# Minibinder variants against dihydroneopterin triphosphate 2'-epimerase

The target is dihydroneopterin triphosphate 2'-epimerase.

Target sequence: MTDVTGNHQARVRIKDLLLRAYIGIKEEEINNQQDVLINVCLTYDATDAINENEISAALNYRTITKQIIHHVDGNRFALLERLTHEVLSIVMEHTAVQWAQVEIDKPHALRYAESVSVCLEAHR

Starting binder: GREEREKLRRLRLKFVKLVRKFMRLLRQYEAAGGDEREMEEIVSEAFDAYQEYIDLSEQGITYEQLKKLYERLKRATDEFERRQ

Predicted complex (target, then binder):
């Protein structure tokens, strides 16, 4: 929704980024990667990008995505909460981001639920 | 290379989403008073496909292996829906 004063807050979503990660402390979890499904929602002031129609004025979502992939590929996590926090930190290091929410699912963790997930958010 | 890894990643996402769909259907069936034992063969086929996915993923699953698992799970999911 665009602000009536002509300011344009954009909501950007990185949807269903499926990665393989080491999560947990059990022997199976230490030795084998698990599927994780990462969803990011963020807001930034896109007024200049919209008015100028210039890629250089827009938030670089591809860079954020690559940073997340690199970090997950290069690390091990004892807790889903820790992975989620570290991904949120990567997003928030982009100073144009005003608010972000990161939700990470272990999609096969429970028989009677679609998943277990951790969702963390931050604002500037 | 890169194209093959991306093709595999896309199929993994489809498989993961299909597992979630099956589990949602199963939960809905049981919530509506359905007895899982009546669907035992279908449910067993779906869980077997999922377990094989986990086992093969530990060893480096190939696109062709995953495609076969996807088709097995798809058949089980479609059959589950049809019999409700």
């Amino acid at each position: 929704m665009t602000d009536v004063t002509g300011n344009h807050q954009a909501r950007v979503r990185i949807k269903d980024l499926l990665l393989r990660a080491y999560i947990g402390i059990k022997e199976e979890e230490i030795n084998n990667q698990q599927d994780v499904l990462i969803n990011v929602c963020l807001t930034y002031d896109a007024t200049d990008a919209i008015n100028e129609n210039e890629i250089s004025a827009a938030l670089n979502y591809r860079t954020i995505t690559k940073q997340i992939i690199h970090h997950v590929d290069g690390n091990r996590f004892a807790l889903l909460e820790r992975l989620t926090h570290e991904v949120l930190s990567i997003v928030m290091e982009h100073t144009a981001v005003q608010w972000a929410q990161v939700e990470i699912d272990k999609p096969h963790a429970l028989r009677y639920a679609e998943s277990v997930s951790v969702c963390l958010e931050a604002h500037r | 290379g890169r194209e093959e890894r991306e093709k595999l990643r896309r199929l993994r996402l489809k498989f993961v989403k299909l597992v979630r769909k099956f589990m949602r259907l199963l939960r809905q069936y049981e919530a509506a008073g359905g007895d899982e034992r009546e669907m035992e063969e279908i449910v067993s086929e779906a869980f077997d496909a999922y377990q094989e996915y986990i086992d093969l993923s530990e060893q480096g699953i190939t696109y062709e292996q995953l495609k076969k698992l996807y088709e097995r799970l798809k058949r089980a999911t479609d059959e589950f829906e049809r019999r409700q």

All structures and binding effects here are a prediction model's presumably reasonable guesses, not measurements.

## Step 1

What does p.Tyr53Arg do in the binder's second helix?

Result: The variant scores about level with the start, which remains the working design. Tyr53 lies against target Asp35 and hydrogen-bonds to it. Arginine instead forms a salt bridge with target Asp16, and the binder sits differently.

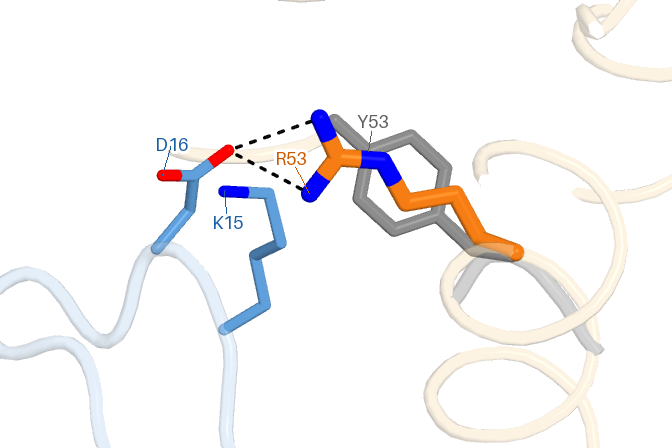
Mutation p.Tyr53Arg, with the old binder overlaid on the new pose: old side chain gray, new orange, target Lys15 and Asp16 blue. Each close-up shows one of several predicted models, with close polar atoms joined by dashes; the text goes by what most predictions agree on, which may be fewer bonds.

## Step 2

What follows from a larger ring in the second helix, p.Phe47Trp?

Result: Predicted binding is essentially unchanged, so Phe47 stays. Either ring rests against target Arg111, although with tryptophan, binder Arg27 stops packing against target Tyr112 and Ala113.

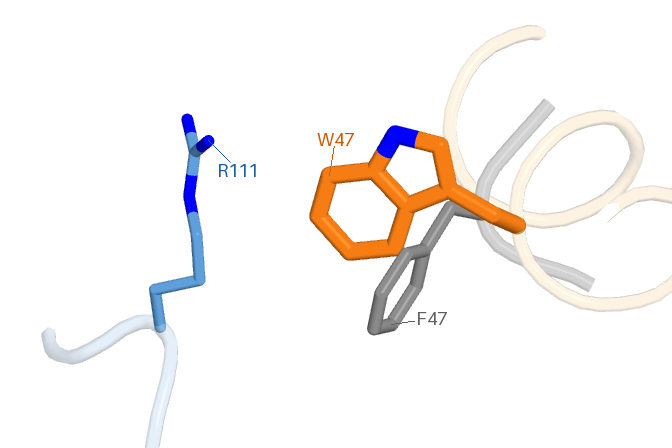
Mutation p.Phe47Trp beside target Arg111.

## Step 3

How does p.Ala49Ile fare in the same helix?

Result: It roughly ties with the working design and is not kept. Neither side chain holds a steady target contact. Binder Tyr53 loses its packing against target Asp35.

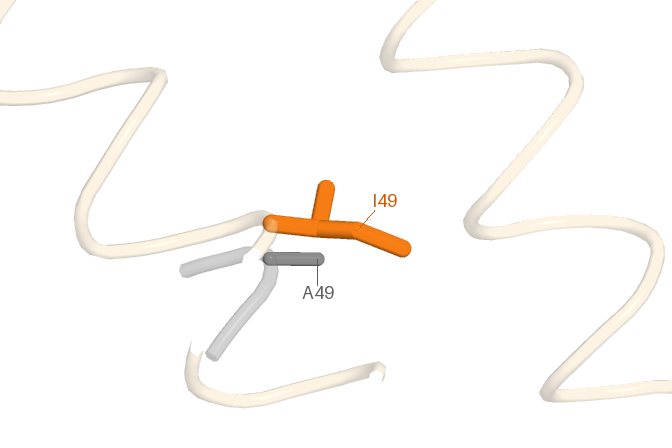
Mutation p.Ala49Ile, with no target residue near enough to show.

## Step 4

What happens when p.Arg27Asn shortens a side chain in the first helix?

Result: The score hardly moves, and Arg27 stays. Arginine lies along target Tyr112, Ala113 and Glu114, hydrogen-bonding to the Ala113 backbone. Asparagine only grazes target Arg111 and Glu114, which suggests that arginine's contacts add little.

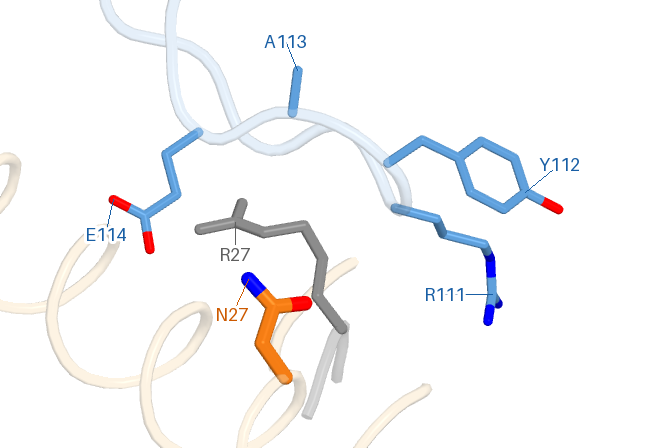
Mutation p.Arg27Asn with target Arg111 through Glu114.

## Step 5

How does the target receive an aromatic ring in the first helix, p.Met23Phe?

Result: The two designs score alike, so Met23 stays. Methionine rests against target Arg111, whereas phenylalanine finds no lasting partner. Packing between binder Tyr53 and target Asp35 also lapses.

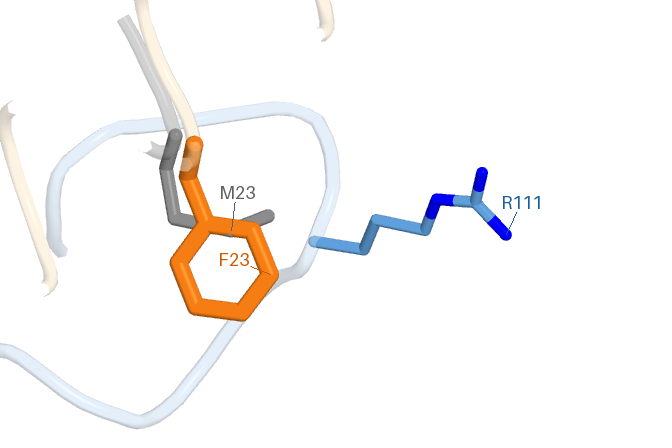
Mutation p.Met23Phe with target Arg111.

## Step 6

What if p.Glu30Leu makes a first-helix position hydrophobic?

Result: Binding is predicted to be much the same, and Glu30 remains. Glutamate skims target Arg111 and Tyr112, while leucine packs against Tyr112. Binder Leu26 and Glu36 also engage that tyrosine, but binder Arg27 loses its packing, so gains and losses may cancel.

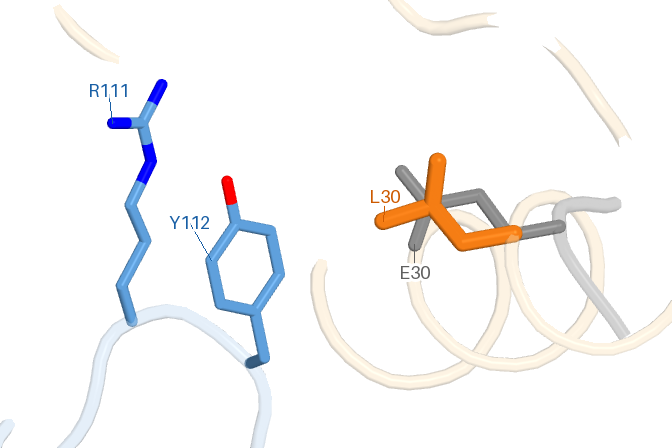
Mutation p.Glu30Leu near target Arg111 and Tyr112.

## Step 7

What does a polar amide, p.Val16Asn, do in the first helix?

Result: The variant is predicted to bind more weakly and is dropped. Val16 nestles against target Leu18, Pro107 and His108. With asparagine the binder cannot be placed reliably, perhaps because this largely nonpolar patch leaves an amide's hydrogen bonds unsatisfied.

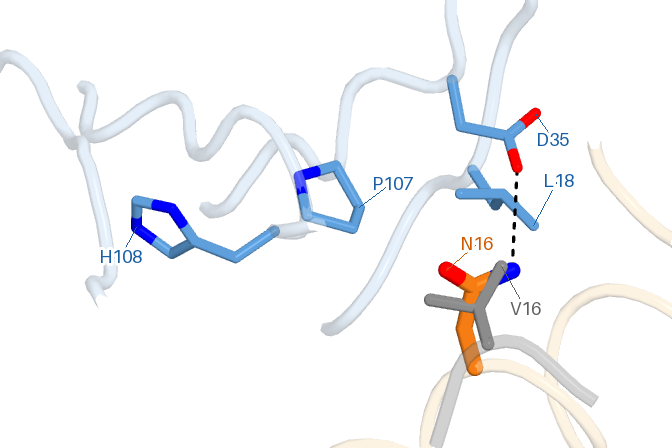
Mutation p.Val16Asn among target Leu18, Asp35, Pro107 and His108.

## Step 8

How does p.Glu30His compare with the working design?

Result: It scores about the same and is set aside. Glutamate's faint contact with target Arg111 and Tyr112 gives way to no steady contact. Binder Val19 and Arg27 lose some packing without evident cost.

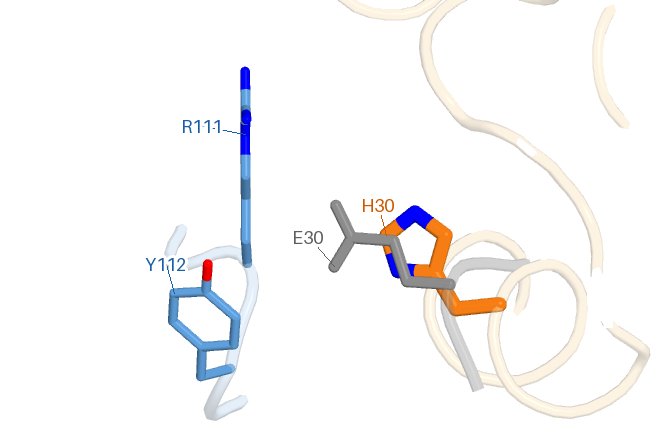
Mutation p.Glu30His with target Arg111 and Tyr112.

## Step 9

What comes of p.Val16Pro + p.Met23Gln, both in the first helix?

Result: The pair is inferior by the score and is discarded. Valine contacts target Leu18, Pro107 and His108, and methionine target Arg111, but the variant has no trustworthy placement. Proline may disturb the helix, though neither mutation is tested alone.

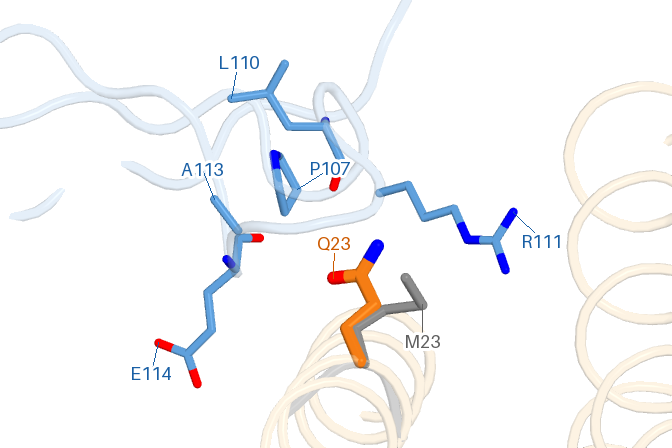
Mutation p.Met23Gln, overlaid on the earlier design's pose, with target Pro107, Leu110, Arg111, Ala113 and Glu114.

## Step 10

What about exchanging an acid for a shorter amide in the second helix, p.Glu58Asn?

Result: The variant is predicted to bind more tightly and becomes the working design. Glutamate only leans on target Asn32. Asparagine keeps that contact and adds a hydrogen bond, a plausible source of the gain, since amides can both donate and accept. Binder Arg12 also gains packing against target Arg20.

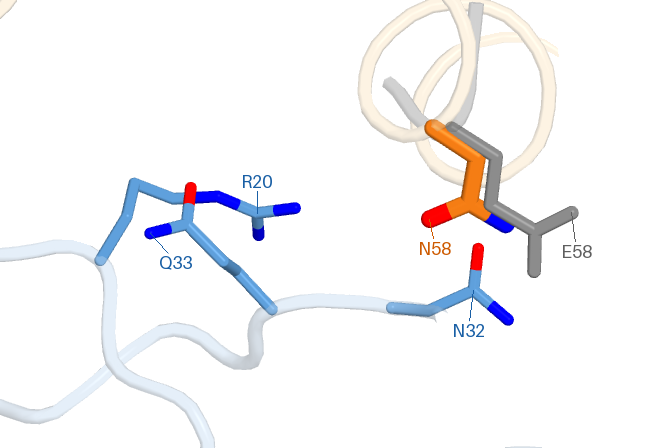
Mutation p.Glu58Asn with target Arg20, Asn32 and Gln33.

## Step 11

How does p.Leu13Ile + p.Arg24Pro fare in the first helix?

Result: It scores far below the working design and is rejected. Leu13 packs against target Asp16 and Leu18, and Arg24 forms a salt bridge with target Glu114. The variant's placement is uncertain. Proline removes the charge and may bend the helix, but isoleucine could share the blame.

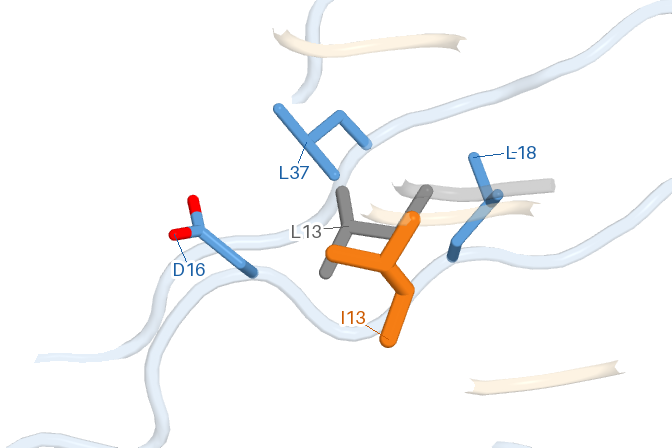
Mutation p.Leu13Ile with target Asp16, Leu18 and Leu37.

## Step 12

What does a positive charge, p.Met23Lys, do in the first helix?

Result: Superior by the score, it joins Asn58 in the working design. Methionine by now only brushes target Arg111. Lysine hydrogen-bonds to the backbone of target Leu110, Arg111 and Ala113, a loop whose carbonyl oxygens probably suit its ammonium tip. Binder Arg12 gains a salt bridge with target Asp35, and binder Ile54 meets target His108.

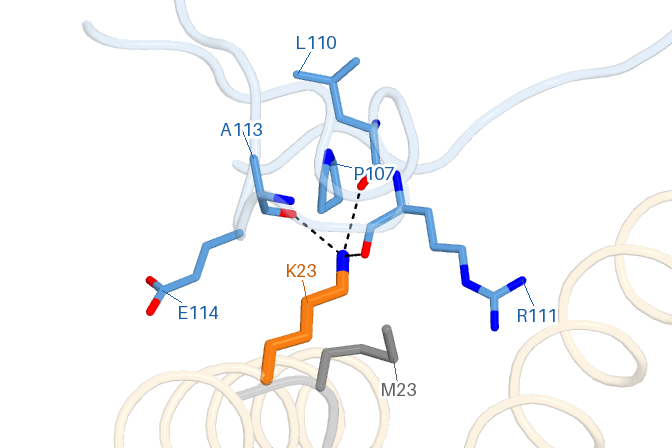
Mutation p.Met23Lys with target Pro107, Leu110, Arg111, Ala113 and Glu114.

## Step 13

What if p.Arg12Gln takes a charge off the first helix?

Result: Weaker binding is predicted, so Arg12 stays. Arginine packs against target Leu18 and pairs with target Asp35, despite lying near the target's positive Arg20. Glutamine scarcely reaches Leu18, and binder Ile54 leaves target His108. These losses seem to outweigh any relief from repulsion.

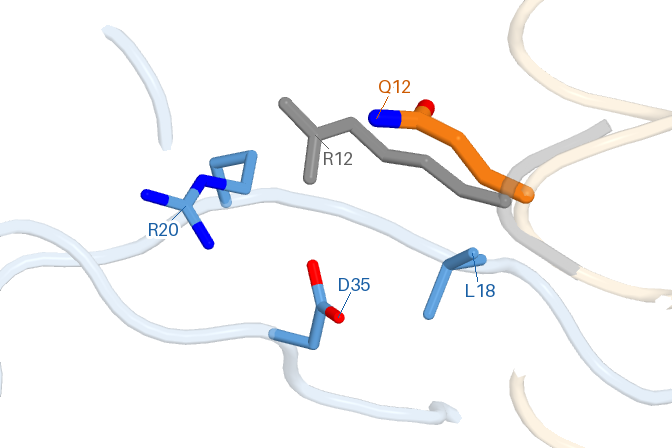
Mutation p.Arg12Gln with target Leu18, Arg20 and Asp35.

## Step 14

How does the interface respond to p.Ile54Tyr in the second helix?

Result: The variant is far inferior by the score, and Ile54 remains. Isoleucine sits against target His108, while tyrosine merely grazes target Asn32 and Gln33. Binder Tyr50 loses its hydrogen bond to His108 and binder Arg12 its salt bridge, suggesting that the bulky ring unsettles its surroundings.

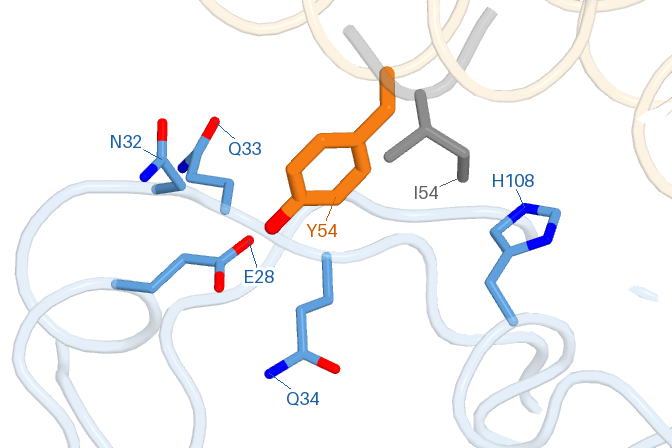
Mutation p.Ile54Tyr with target residues including Asn32, Gln33 and His108.

## Step 15

What happens when p.Phe47Asp puts an acid in the second helix?

Result: It is predicted to bind much more weakly, so Phe47 stays. Packing against target Arg111 gives way to a salt bridge with it. Since tryptophan is tolerated, a broad aromatic face probably serves better here than a charge that must shed water to pair.

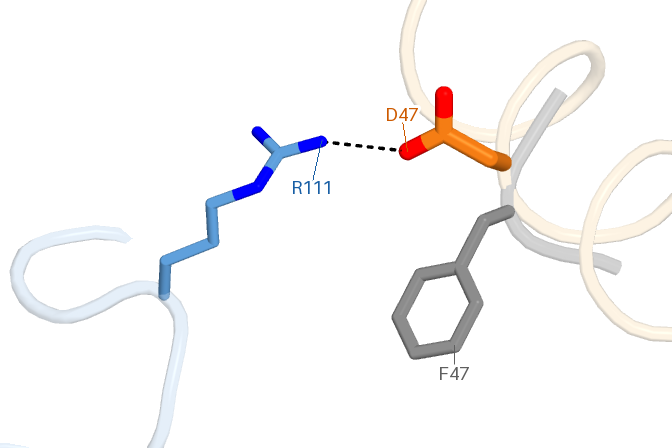
Mutation p.Phe47Asp beside target Arg111.

## Step 16

Where does p.Tyr53Ile, in the same helix, rank?

Result: It comes out about even and is not adopted. Tyrosine's hydrogen bond and packing with target Asp35 vanish, and isoleucine makes no steady contact. New packing by binder Phe15 and Val16 may compensate.

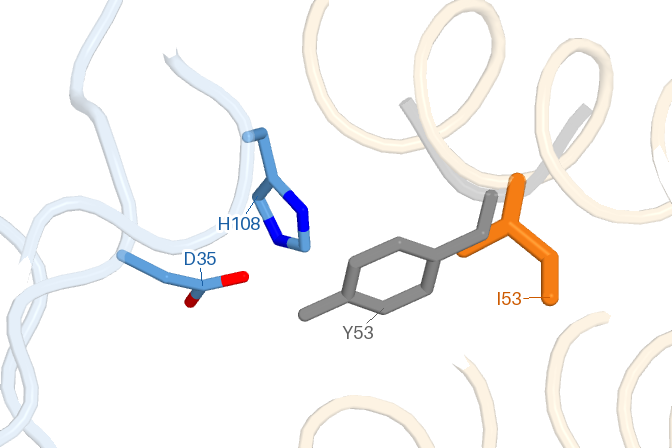
Mutation p.Tyr53Ile with target Asp35 and His108.

## Step 17

What does the added bulk of p.Ser57Leu do in the second helix?

Result: The variant scores below the working design, which keeps Ser57. Serine hardly meets target Arg20, whereas leucine packs against it. Binder Tyr53 shifts its packing from target Asp35 to His108, and binder Arg27 stops packing against target Glu114. The contacts do not clearly explain the drop.

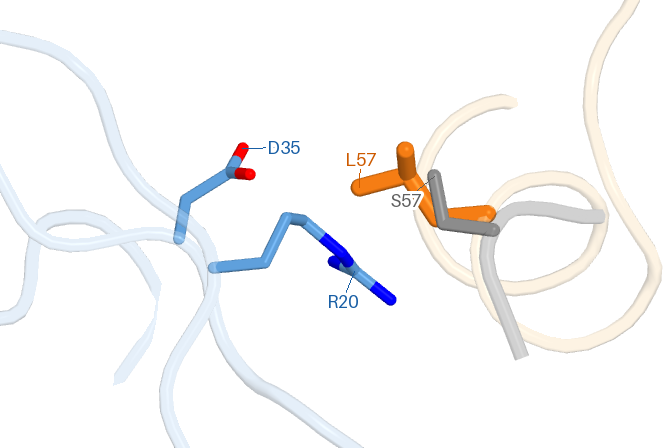
Mutation p.Ser57Leu with target Arg20 and Asp35.

## Step 18

What comes of one mutation in each helix, p.Arg20Met + p.Tyr50Glu?

Result: The variant is predicted to bind much more tightly, and both mutations are kept. Binder Arg20 by now only skims target Leu37 and Glu114, while methionine settles against target Leu37 and Pro107. Glu50, like Tyr50, packs against and hydrogen-bonds to target His108. Binder Lys23 trades its backbone bond with target Ala113 for one with Pro107, and binder Leu26 meets target Tyr112. Methionine plausibly suits the nonpolar patch and glutamate the histidine, but their contributions cannot be separated.

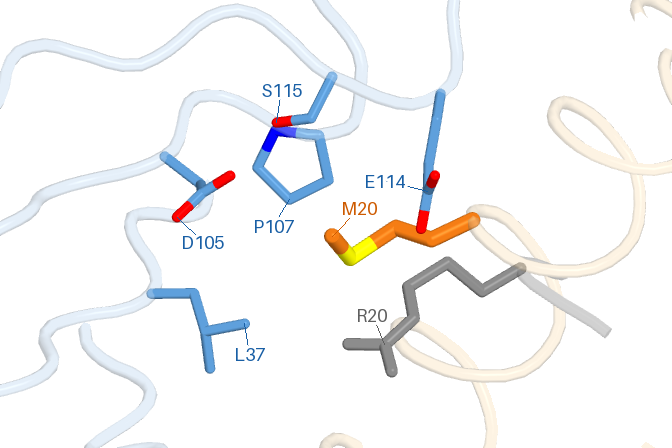
Mutation p.Arg20Met with target Leu37, Asp105, Pro107, Glu114 and Ser115.

## What the target wants

The best design carries p.Arg20Met + p.Met23Lys + p.Tyr50Glu + p.Glu58Asn and scores far above the start.

Its sequence: GREEREKLRRLRLKFVKLVMKFKRLLRQYEAAGGDEREMEEIVSEAFDAEQEYIDLSNQGITYEQLKKLYERLKRATDEFERRQ

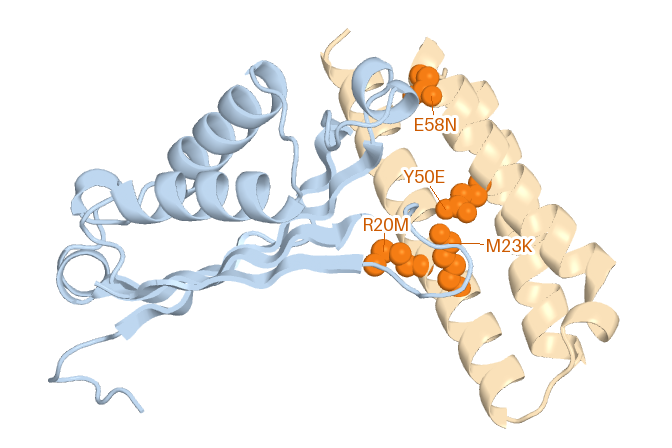
The final complex, target pale blue and binder pale orange, with side chains that differ from the start as orange spheres.

The predictions favor nonpolar side chains at binder positions 13, 16 and 20, covering target Leu18, Leu37 and Pro107, although Met20 is supported only together with Glu50. They also favor isoleucine at 54 against target His108 and an aromatic ring at 47 against target Arg111.

Around this packing, they favor well-placed polar groups on the binder: Lys23 for the target's loop backbone, Asn58 for target Asn32 and a hydrogen-bonding partner at 50 for target His108. Arginine is preferred over glutamine at 12. Binder Lys17 and Arg24 form salt bridges with target Asp16 and Glu114, though neither is tested alone.

Binder positions 27, 30, 49 and 53 tolerate the substitutions tried. The predictions argue against asparagine at 16, aspartate at 47, tyrosine at 54, leucine at 57 and, probably, proline within the first helix.